# A nanobody against an anti-sigma factor antagonist

The target is an anti-sigma factor antagonist from Campylobacterota, or possibly one domain of it. The site consists largely of loops and strands in its N-terminal half, with a few helix residues alongside.

Target sequence: MSISTTDLKKSKKITLLVQKFDVSNMQEIKQKINKEIKSKNSDIVIDLSFVSFLDSSGLSVLIATFKQLNAKKKKLQLCGLQEQPLELLKITQLHKIFTVINDCNSVQ

Starting nanobody (VHH, 126 residues): QVQLVESGGGPVEAGGSLRLSCAASGRTGNILYMAWFRQAPGKEREFLSVLRWINGYTSIADSVKGRFTMSRDPAKITVYLQMNGLKPEDTAVYYCAAFDARYSSSHGVGFDFQDWGQGTQVTVSS

In silico complex, binder last:
Amino acid sequence: MSISTTDLKKSKKITLLVQKFDVSNMQEIKQKINKEIKSKNSDIVIDLSFVSFLDSSGLSVLIATFKQLNAKKKKLQLCGLQEQPLELLKITQLHKIFTVINDCNSVQ
Amino acid sequence: QVQLVESGGGPVEAGGSLRLSCAASGRTGNILYMAWFRQAPGKEREFLSVLRWINGYTSIADSVKGRFTMSRDPAKITVYLQMNGLKPEDTAVYYCAAFDARYSSSHGVGFDFQDWGQGTQVTVSS
Repeated sequence: MSISTTDLKKSKKITLLVQKFDVSNMQEIKQKINKEIKSKNSDIVIDLSFVSFLDSSGLSVLIATFKQLNAKKKKLQLCGLQEQPLELLKITQLHKIFTVINDCNSVQ
Repeated sequence: QVQLVESGGGPVEAGGSLRLSCAASGRTGNILYMAWFRQAPGKEREFLSVLRWINGYTSIADSVKGRFTMSRDPAKITVYLQMNGLKPEDTAVYYCAAFDARYSSSHGVGFDFQDWGQGTQVTVSS
């Protein structure tokens, strides 16, 4: 099992249940996220609280998710970023594109 | 080296509740995550829940969402699994696991936990 889902008041939260989000699992996670987007027309929160490592493959899934939701006029939020994944977003300047929330408990 | 000891299992009637405990000892200062798993006879080990140790944030598997909750007591270095609405299909050995930040996990589908308890039997009768 690589994801878990939670229905919030205004959005659906998808929690990544992997220590690393990288080339080894990006295809599986991408497919599961796509199923959740297709099954529900809502804003999406990706919970990265348990992800200690993110590489360019994992990042490509987040970019694809953002583009897919934007095409449906829906928002993507990221929450719970640990140090290395946040550093990757800053180095790539994607922190300016993604909505980053520190506390996953504060999302609605 | 983290030692994990589960307790609180046993027989319970369907619809009942149990609270499992897992006390951690030894070199616990670098625990990043703690988790609950179970294994029913003839089945693969099933992930149930994970807790991020520094702040107690948890996630629960879809299969038990709404019935099971995970929590911690940081003073006792202990995690709990509260199990409500138990069903015969919940019958299994329940394991606690810990992930130490110093270990390099090399194979990354799911969680690759290094320390495991011996397990506690939960038997749910109809």

The structures and binding effects described here are computed, so treat them as plausible guesses rather than measurements. Each mutant is compared with the parent, the best design so far. Numbering runs sequentially along each chain, without an antibody scheme, and residues belong to the binder unless identified as the target's.

## CDR3 at positions 104 and 105

For binding to the target, is the Ser105 to Pro mutant an upgrade or a downgrade?

Result: A predicted upgrade, and Pro105 is carried forward. Serine only grazes target Lys20, whereas proline rests against target Gln19 and Lys20. His107 gains packing and a hydrogen bond with target Lys20, and Lys65 bonds to target Thr6. The proline ring may both add contact surface and steady the loop.

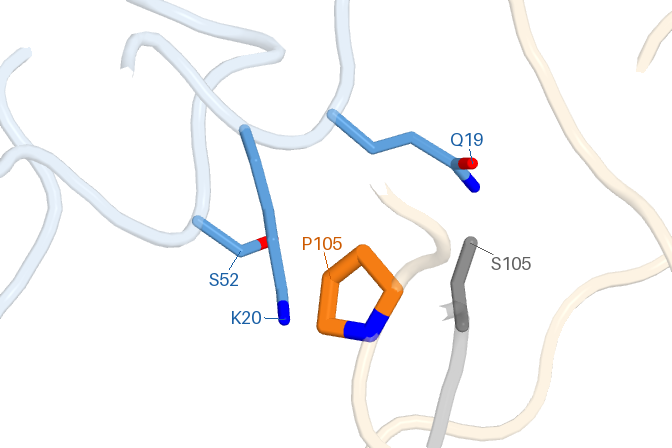
Ser105 to Pro beside target Gln19, Lys20 and Ser52, with the old side chain gray, the new one orange and the target's residues blue. Each close-up shows one of several predicted models, with close polar atoms joined by dashes; the text goes by what most predictions agree on, which may be fewer bonds.

Would you classify Ser104 to Thr as affinity-enhancing, affinity-reducing or neutral?

Result: Affinity-reducing in the prediction, so Ser104 stays. Neither side chain keeps in contact with the target, but His107 loses its hold on target Lys20. The extra methyl group may disturb the loop's shape.

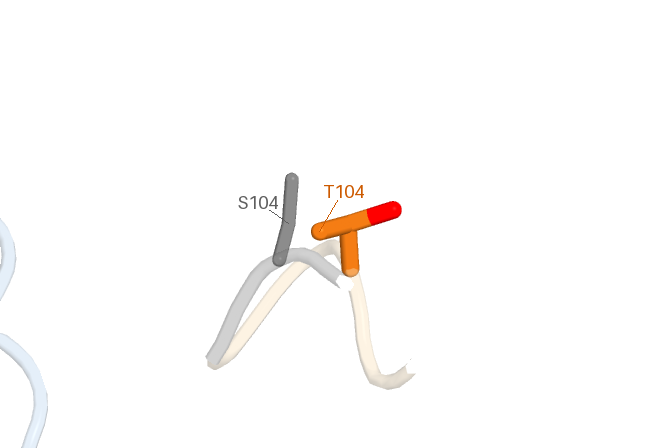
Ser104 to Thr, with no target residue close enough to draw.

## CDR1

Might the Tyr33 to Leu mutant be expected to bind more poorly?

Result: No; it is expected to bind better, and Leu33 joins the parent. Tyrosine lies against target Phe50 and hydrogen-bonds to that residue's backbone and to target Gln82. Leucine gives up both bonds and nestles against target Gln19 and Phe50. A smaller nonpolar side chain apparently fits well enough to outweigh the loss.

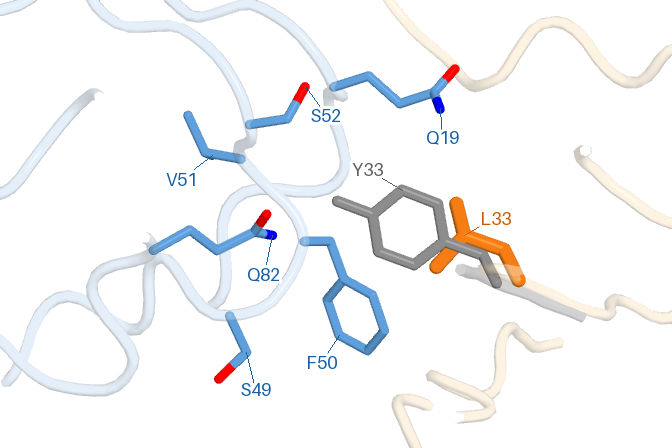
Tyr33 to Leu among target Gln19, Ser49, Phe50, Val51, Ser52 and Gln82.

Can you tell whether the Leu32 to Asn mutant binds less or more avidly than the parent?

Result: More avidly, as modelled, and Asn32 is kept. Neither residue has a lasting contact with the target, so the contacts do not explain the gain.

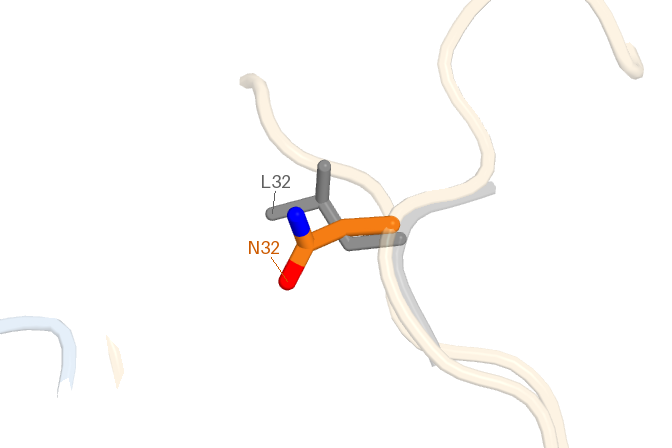
Leu32 to Asn, with no target residue near enough to show.

## CDR2 and CDR1 around target Phe50

Does Ser59 to Pro weaken or strengthen binding?

Result: It greatly weakens predicted binding, and Ser59 stays. Both residues touch target Phe50. Framework Phe47 gains contact with target Met1, but Asp62 stops packing against target Ser4, and Lys65 loses its hydrogen bonds to target Ser4 and Thr6. Proline restricts the backbone and lacks an amide hydrogen, which may distort the framework stretch that follows.

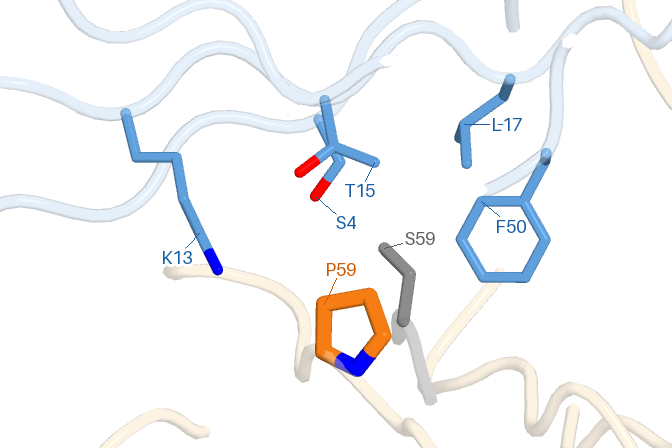
Ser59 to Pro with target Ser4, Lys13, Thr15, Leu17 and Phe50.

Is Leu33 to Ile an upgrade or a downgrade for binding?

Result: A large predicted downgrade, so Leu33 remains. In this parent leucine leans on target Gln19. Isoleucine meets target Phe50 instead, and Asp62 loses its packing against target Ser4. Branching next to the backbone, which neither leucine nor tyrosine has, may fit poorly here.

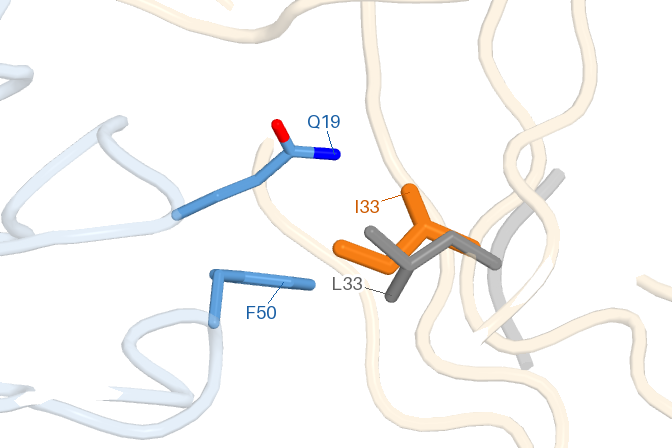
Leu33 to Ile near target Gln19 and Phe50.

## CDR3 and CDR2 across the site

How would you classify Gly110 to Ser: affinity-enhancing, affinity-reducing or neutral?

Result: It is computed to be affinity-reducing, and Gly110 stays. Glycine lightly brushes target Leu17, Val18 and Gln19, while serine makes a hydrogen bond between its backbone and that of target Gln19. However, Ile60 and Asp62 lose contacts with the target's Ser4–Thr5 stretch. The new bond may come at the cost of shifting the binder.

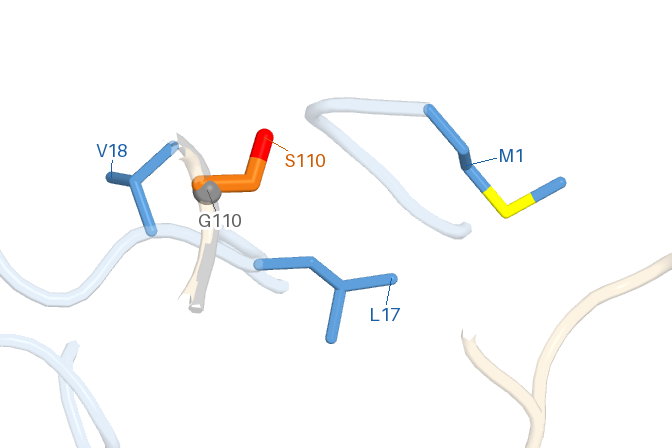
Gly110 to Ser beside target Met1, Leu17 and Val18.

Might Tyr57 to Asp be expected to give poorer binding?

Result: Yes, far poorer binding is expected, and the parent stands. Tyrosine hydrogen-bonds to target Lys13 and Asp47 and lies against target Asp47, Ser49, Phe50, Cys104 and Asn105. The mutant cannot be placed reliably on the target, so its contacts are unknown. Aspartate is probably too short to cover this patch, and target Asp47 could repel it.

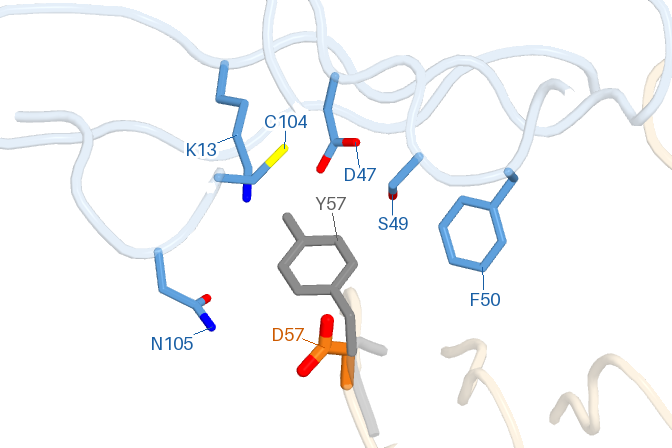
Tyr57 to Asp with target Lys13, Asp47, Ser49, Phe50, Cys104 and Asn105.

Would you say the Phe111 to Gly mutant binds less or more avidly than the parent?

Result: Much less avidly, by prediction, so Phe111 is retained. Its ring sits against target Leu17, Val18, Gln19 and Phe50, and without it no trustworthy arrangement of the complex emerges. The ring likely serves as a hydrophobic anchor.

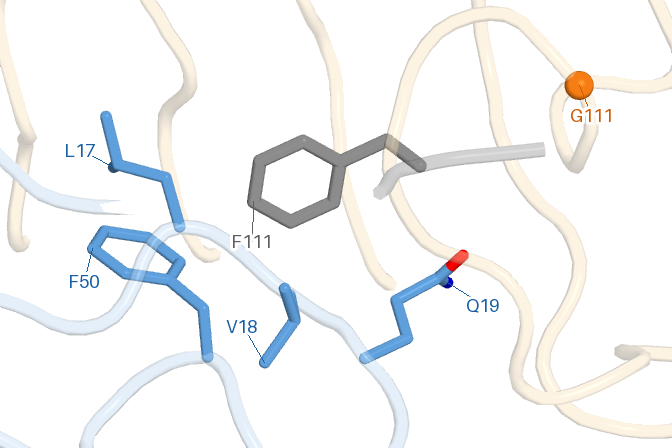
Phe111 to Gly, laid onto the parent's pose, with target Leu17, Val18, Gln19 and Phe50.

Does Tyr57 to Val weaken or strengthen binding?

Result: It sharply weakens modelled binding, and Tyr57 stays. Of tyrosine's partners, valine keeps only target Phe50. Val109 gains contact with target Glu28, but Asp62 loses packing against target Ser4, and the Asp112 backbone loses its bond to target Gln19. A small nonpolar side chain seems insufficient for this partly charged patch.

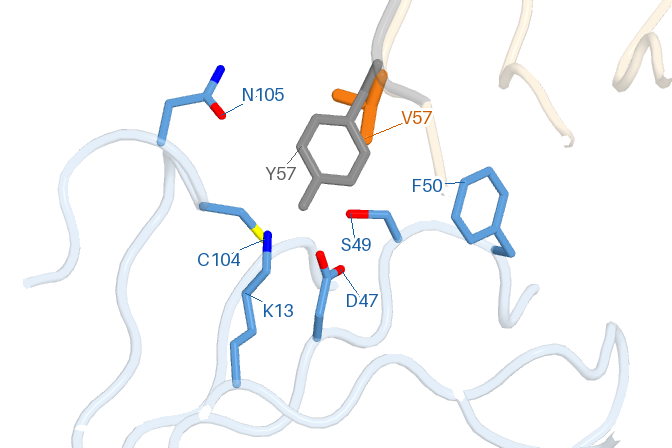
Tyr57 to Val with target Lys13, Asp47, Ser49, Phe50, Cys104 and Asn105.

Is the Tyr57 to Lys mutant an upgrade or a downgrade?

Result: A large downgrade is predicted, and the parent is unchanged. Lysine forms a salt bridge with target Asp47 and touches target Ser49 and Phe50, while Phe47 picks up target Met1. But lysine also brings positive charge close to target Lys13 and misses target Cys104 and Asn105. Those costs probably outweigh the salt bridge.

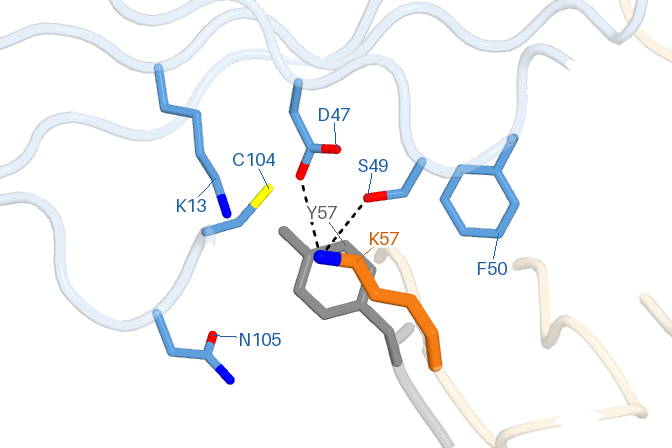
Tyr57 to Lys with target Lys13, Asp47, Ser49, Phe50, Cys104 and Asn105.

Is Gln114 to Asp best classed as affinity-enhancing, affinity-reducing or neutral?

Result: Affinity-reducing, as computed, so Gln114 stays. Neither residue steadily touches the target, yet Leu33 loses contact with target Gln19, and Ile60 and Asp62 each lose a contact with target Ser4. The effect appears indirect, and its cause is unclear.

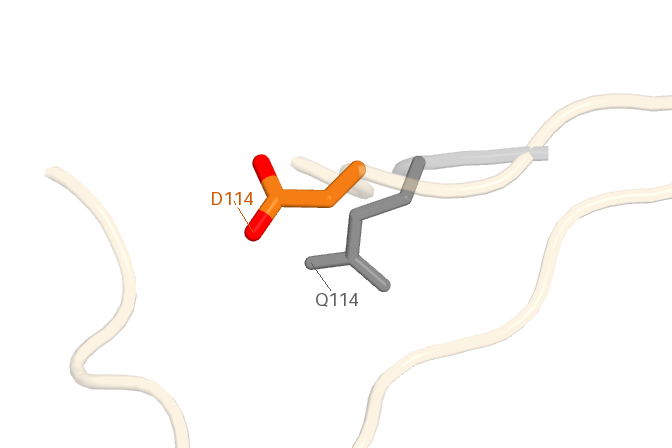
Gln114 to Asp, with no target residue within drawing range.

Might the Tyr57 to Gln mutant bind more poorly?

Result: Yes, much poorer binding is expected, and Tyr57 remains. Glutamine keeps a hydrogen bond to target Asp47 and contact with target Ser49 and Phe50, but loses target Lys13, Cys104 and Asn105. Asp62 and Lys65 also lose contacts, with target Ser4 and Thr6 respectively. An amide seems to replace only part of what the ring and hydroxyl provide.

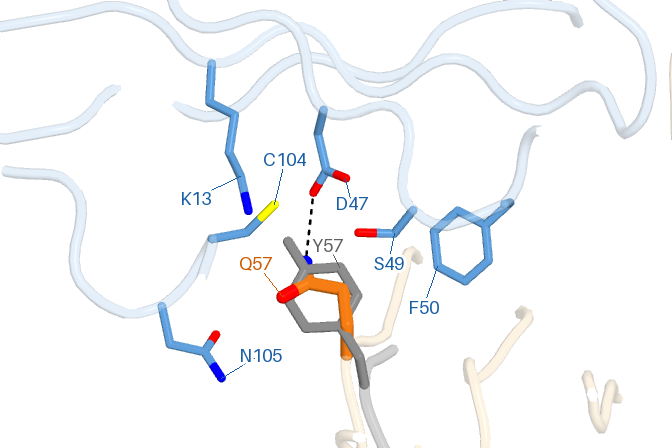
Tyr57 to Gln with target Lys13, Asp47, Ser49, Phe50, Cys104 and Asn105.

Can you say whether the Gly110 to Tyr mutant binds less or more avidly than the parent?

Result: Far less avidly in the prediction, so Gly110 is kept. Where glycine skims target Leu17 to Gln19, tyrosine rests on target Met1 and bonds to its backbone. Leu33 and Pro105 both lose target Gln19, and Asp62 loses packing against target Ser4. Together with the serine mutant, this suggests little room for a side chain.

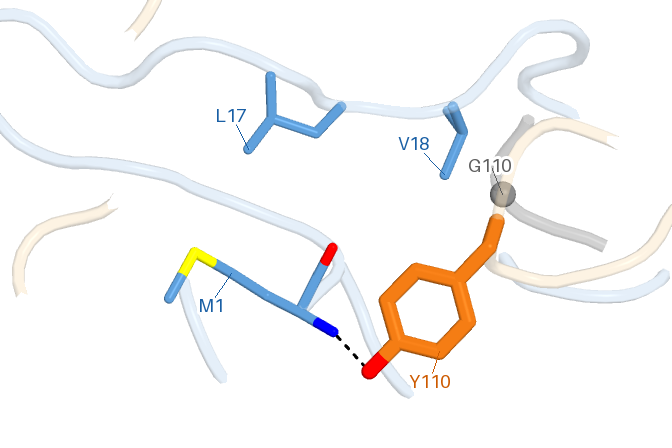
Gly110 to Tyr beside target Met1, Leu17 and Val18.

## CDR3 along target Gln19 to Asn25

Does Phe99 to Arg weaken or strengthen binding?

Result: It strengthens predicted binding, and Arg99 is carried forward. Both side chains lie against target Gln19. The Ser106 backbone gains a hydrogen bond to target Gln19, Ser59 bonds to target Ser4, and Phe47 meets target Met1. In exchange, Leu33 leaves target Gln19, and Ile60 and Asp62 lose their bonds to target Ser4. A flexible, polar side chain may suit the glutamine better and let the interface resettle.

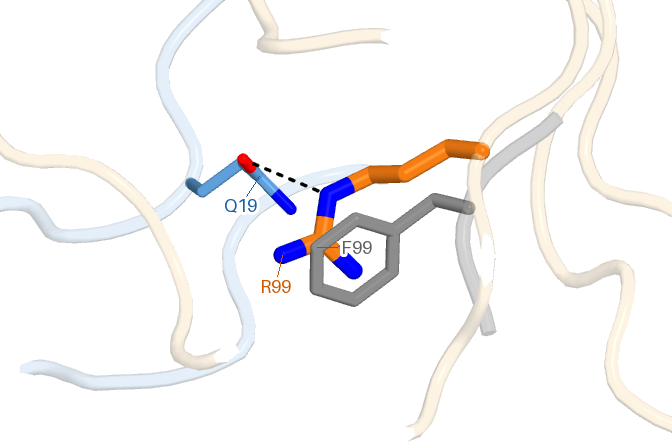
Phe99 to Arg next to target Gln19.

For binding, is Arg99 to Tyr an upgrade or a downgrade?

Result: A large computed downgrade, so Arg99 stays. Tyrosine still touches target Gln19, and Asp62 regains its bond to target Ser4. However, Ser59 loses its own bond there, Leu33 leaves target Phe50, and Ala61 leaves target Met1. Both aromatic residues trail arginine, perhaps because a rigid ring seats the binder less well.

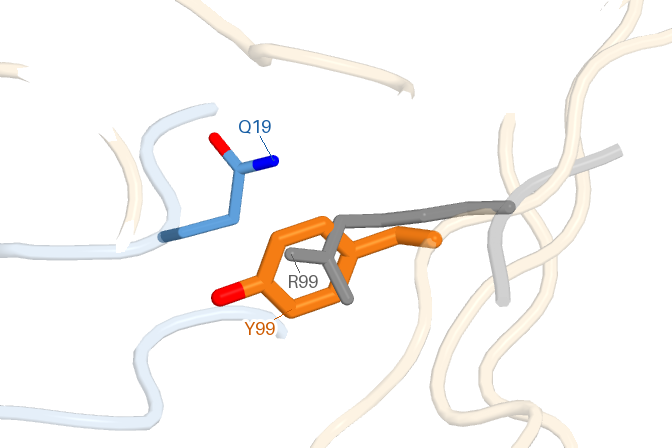
Arg99 to Tyr next to target Gln19.

Would you class Gly108 to Ser as affinity-enhancing, affinity-reducing or neutral?

Result: It is predicted to be affinity-reducing, and Gly108 stays. Glycine's backbone hydrogen-bonds to target Ser24 and Asn25; serine keeps the latter bond but merely rests against target Ser24. Ile60, Asp62 and Lys65 gain bonds to target Ser4 as Ser59 loses its own. Phe47 leaves target Met1, and Asp62 loses a bond to target Thr5. Glycine may let the backbone approach this loop at a better angle.

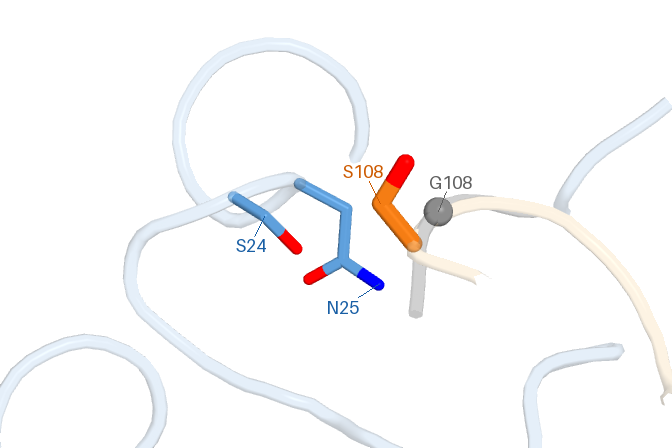
Gly108 to Ser beside target Ser24 and Asn25.

## The whole interface

The best design combines Ser105 to Pro, Tyr33 to Leu, Leu32 to Asn and Phe99 to Arg, and is predicted to bind far better than the starting nanobody.

Final sequence: QVQLVESGGGPVEAGGSLRLSCAASGRTGNINLMAWFRQAPGKEREFLSVLRWINGYTSIADSVKGRFTMSRDPAKITVYLQMNGLKPEDTAVYYCAARDARYSPSHGVGFDFQDWGQGTQVTVSS

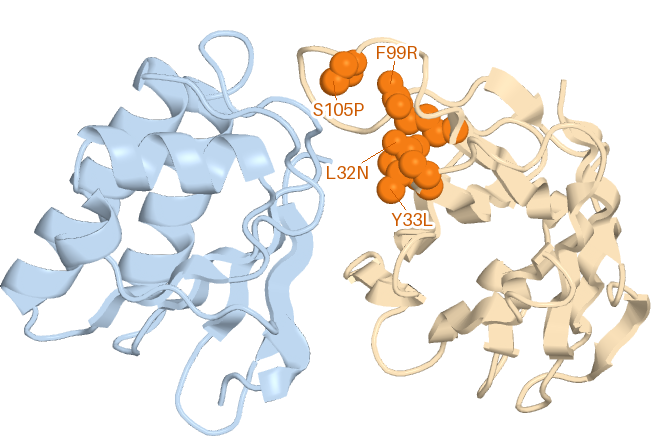
The final complex, with the target pale blue, the binder pale orange and the side chains that differ from the start as orange spheres.

The predictions favor two aromatic anchors: Tyr57, whose hydroxyl can bond with both Lys13 and Asp47 of the target, and Phe111, which covers target Leu17, Val18, Gln19 and Phe50. Leu33, Val50, Arg52 and Ser59 also surround target Phe50, while framework Phe47, Ala61, Asp62 and Lys65 hold the target's N-terminal stretch. Along the target's Leu17–Asn25 loop, the predictions favor flexible, polar arginine at binder position 99, proline at 105, and glycines at 108 and 110 that bond through their backbones. Asparagine is preferred to leucine at 32, for unclear reasons.

They disfavor removing either anchor ring, adding side chains at 108 or 110, and placing proline at 59, isoleucine at 33 or an aromatic ring at 99. Threonine at 104 and aspartate at 114 also lower predicted binding without steadily touching the target, so each mutation is best judged across the whole interface.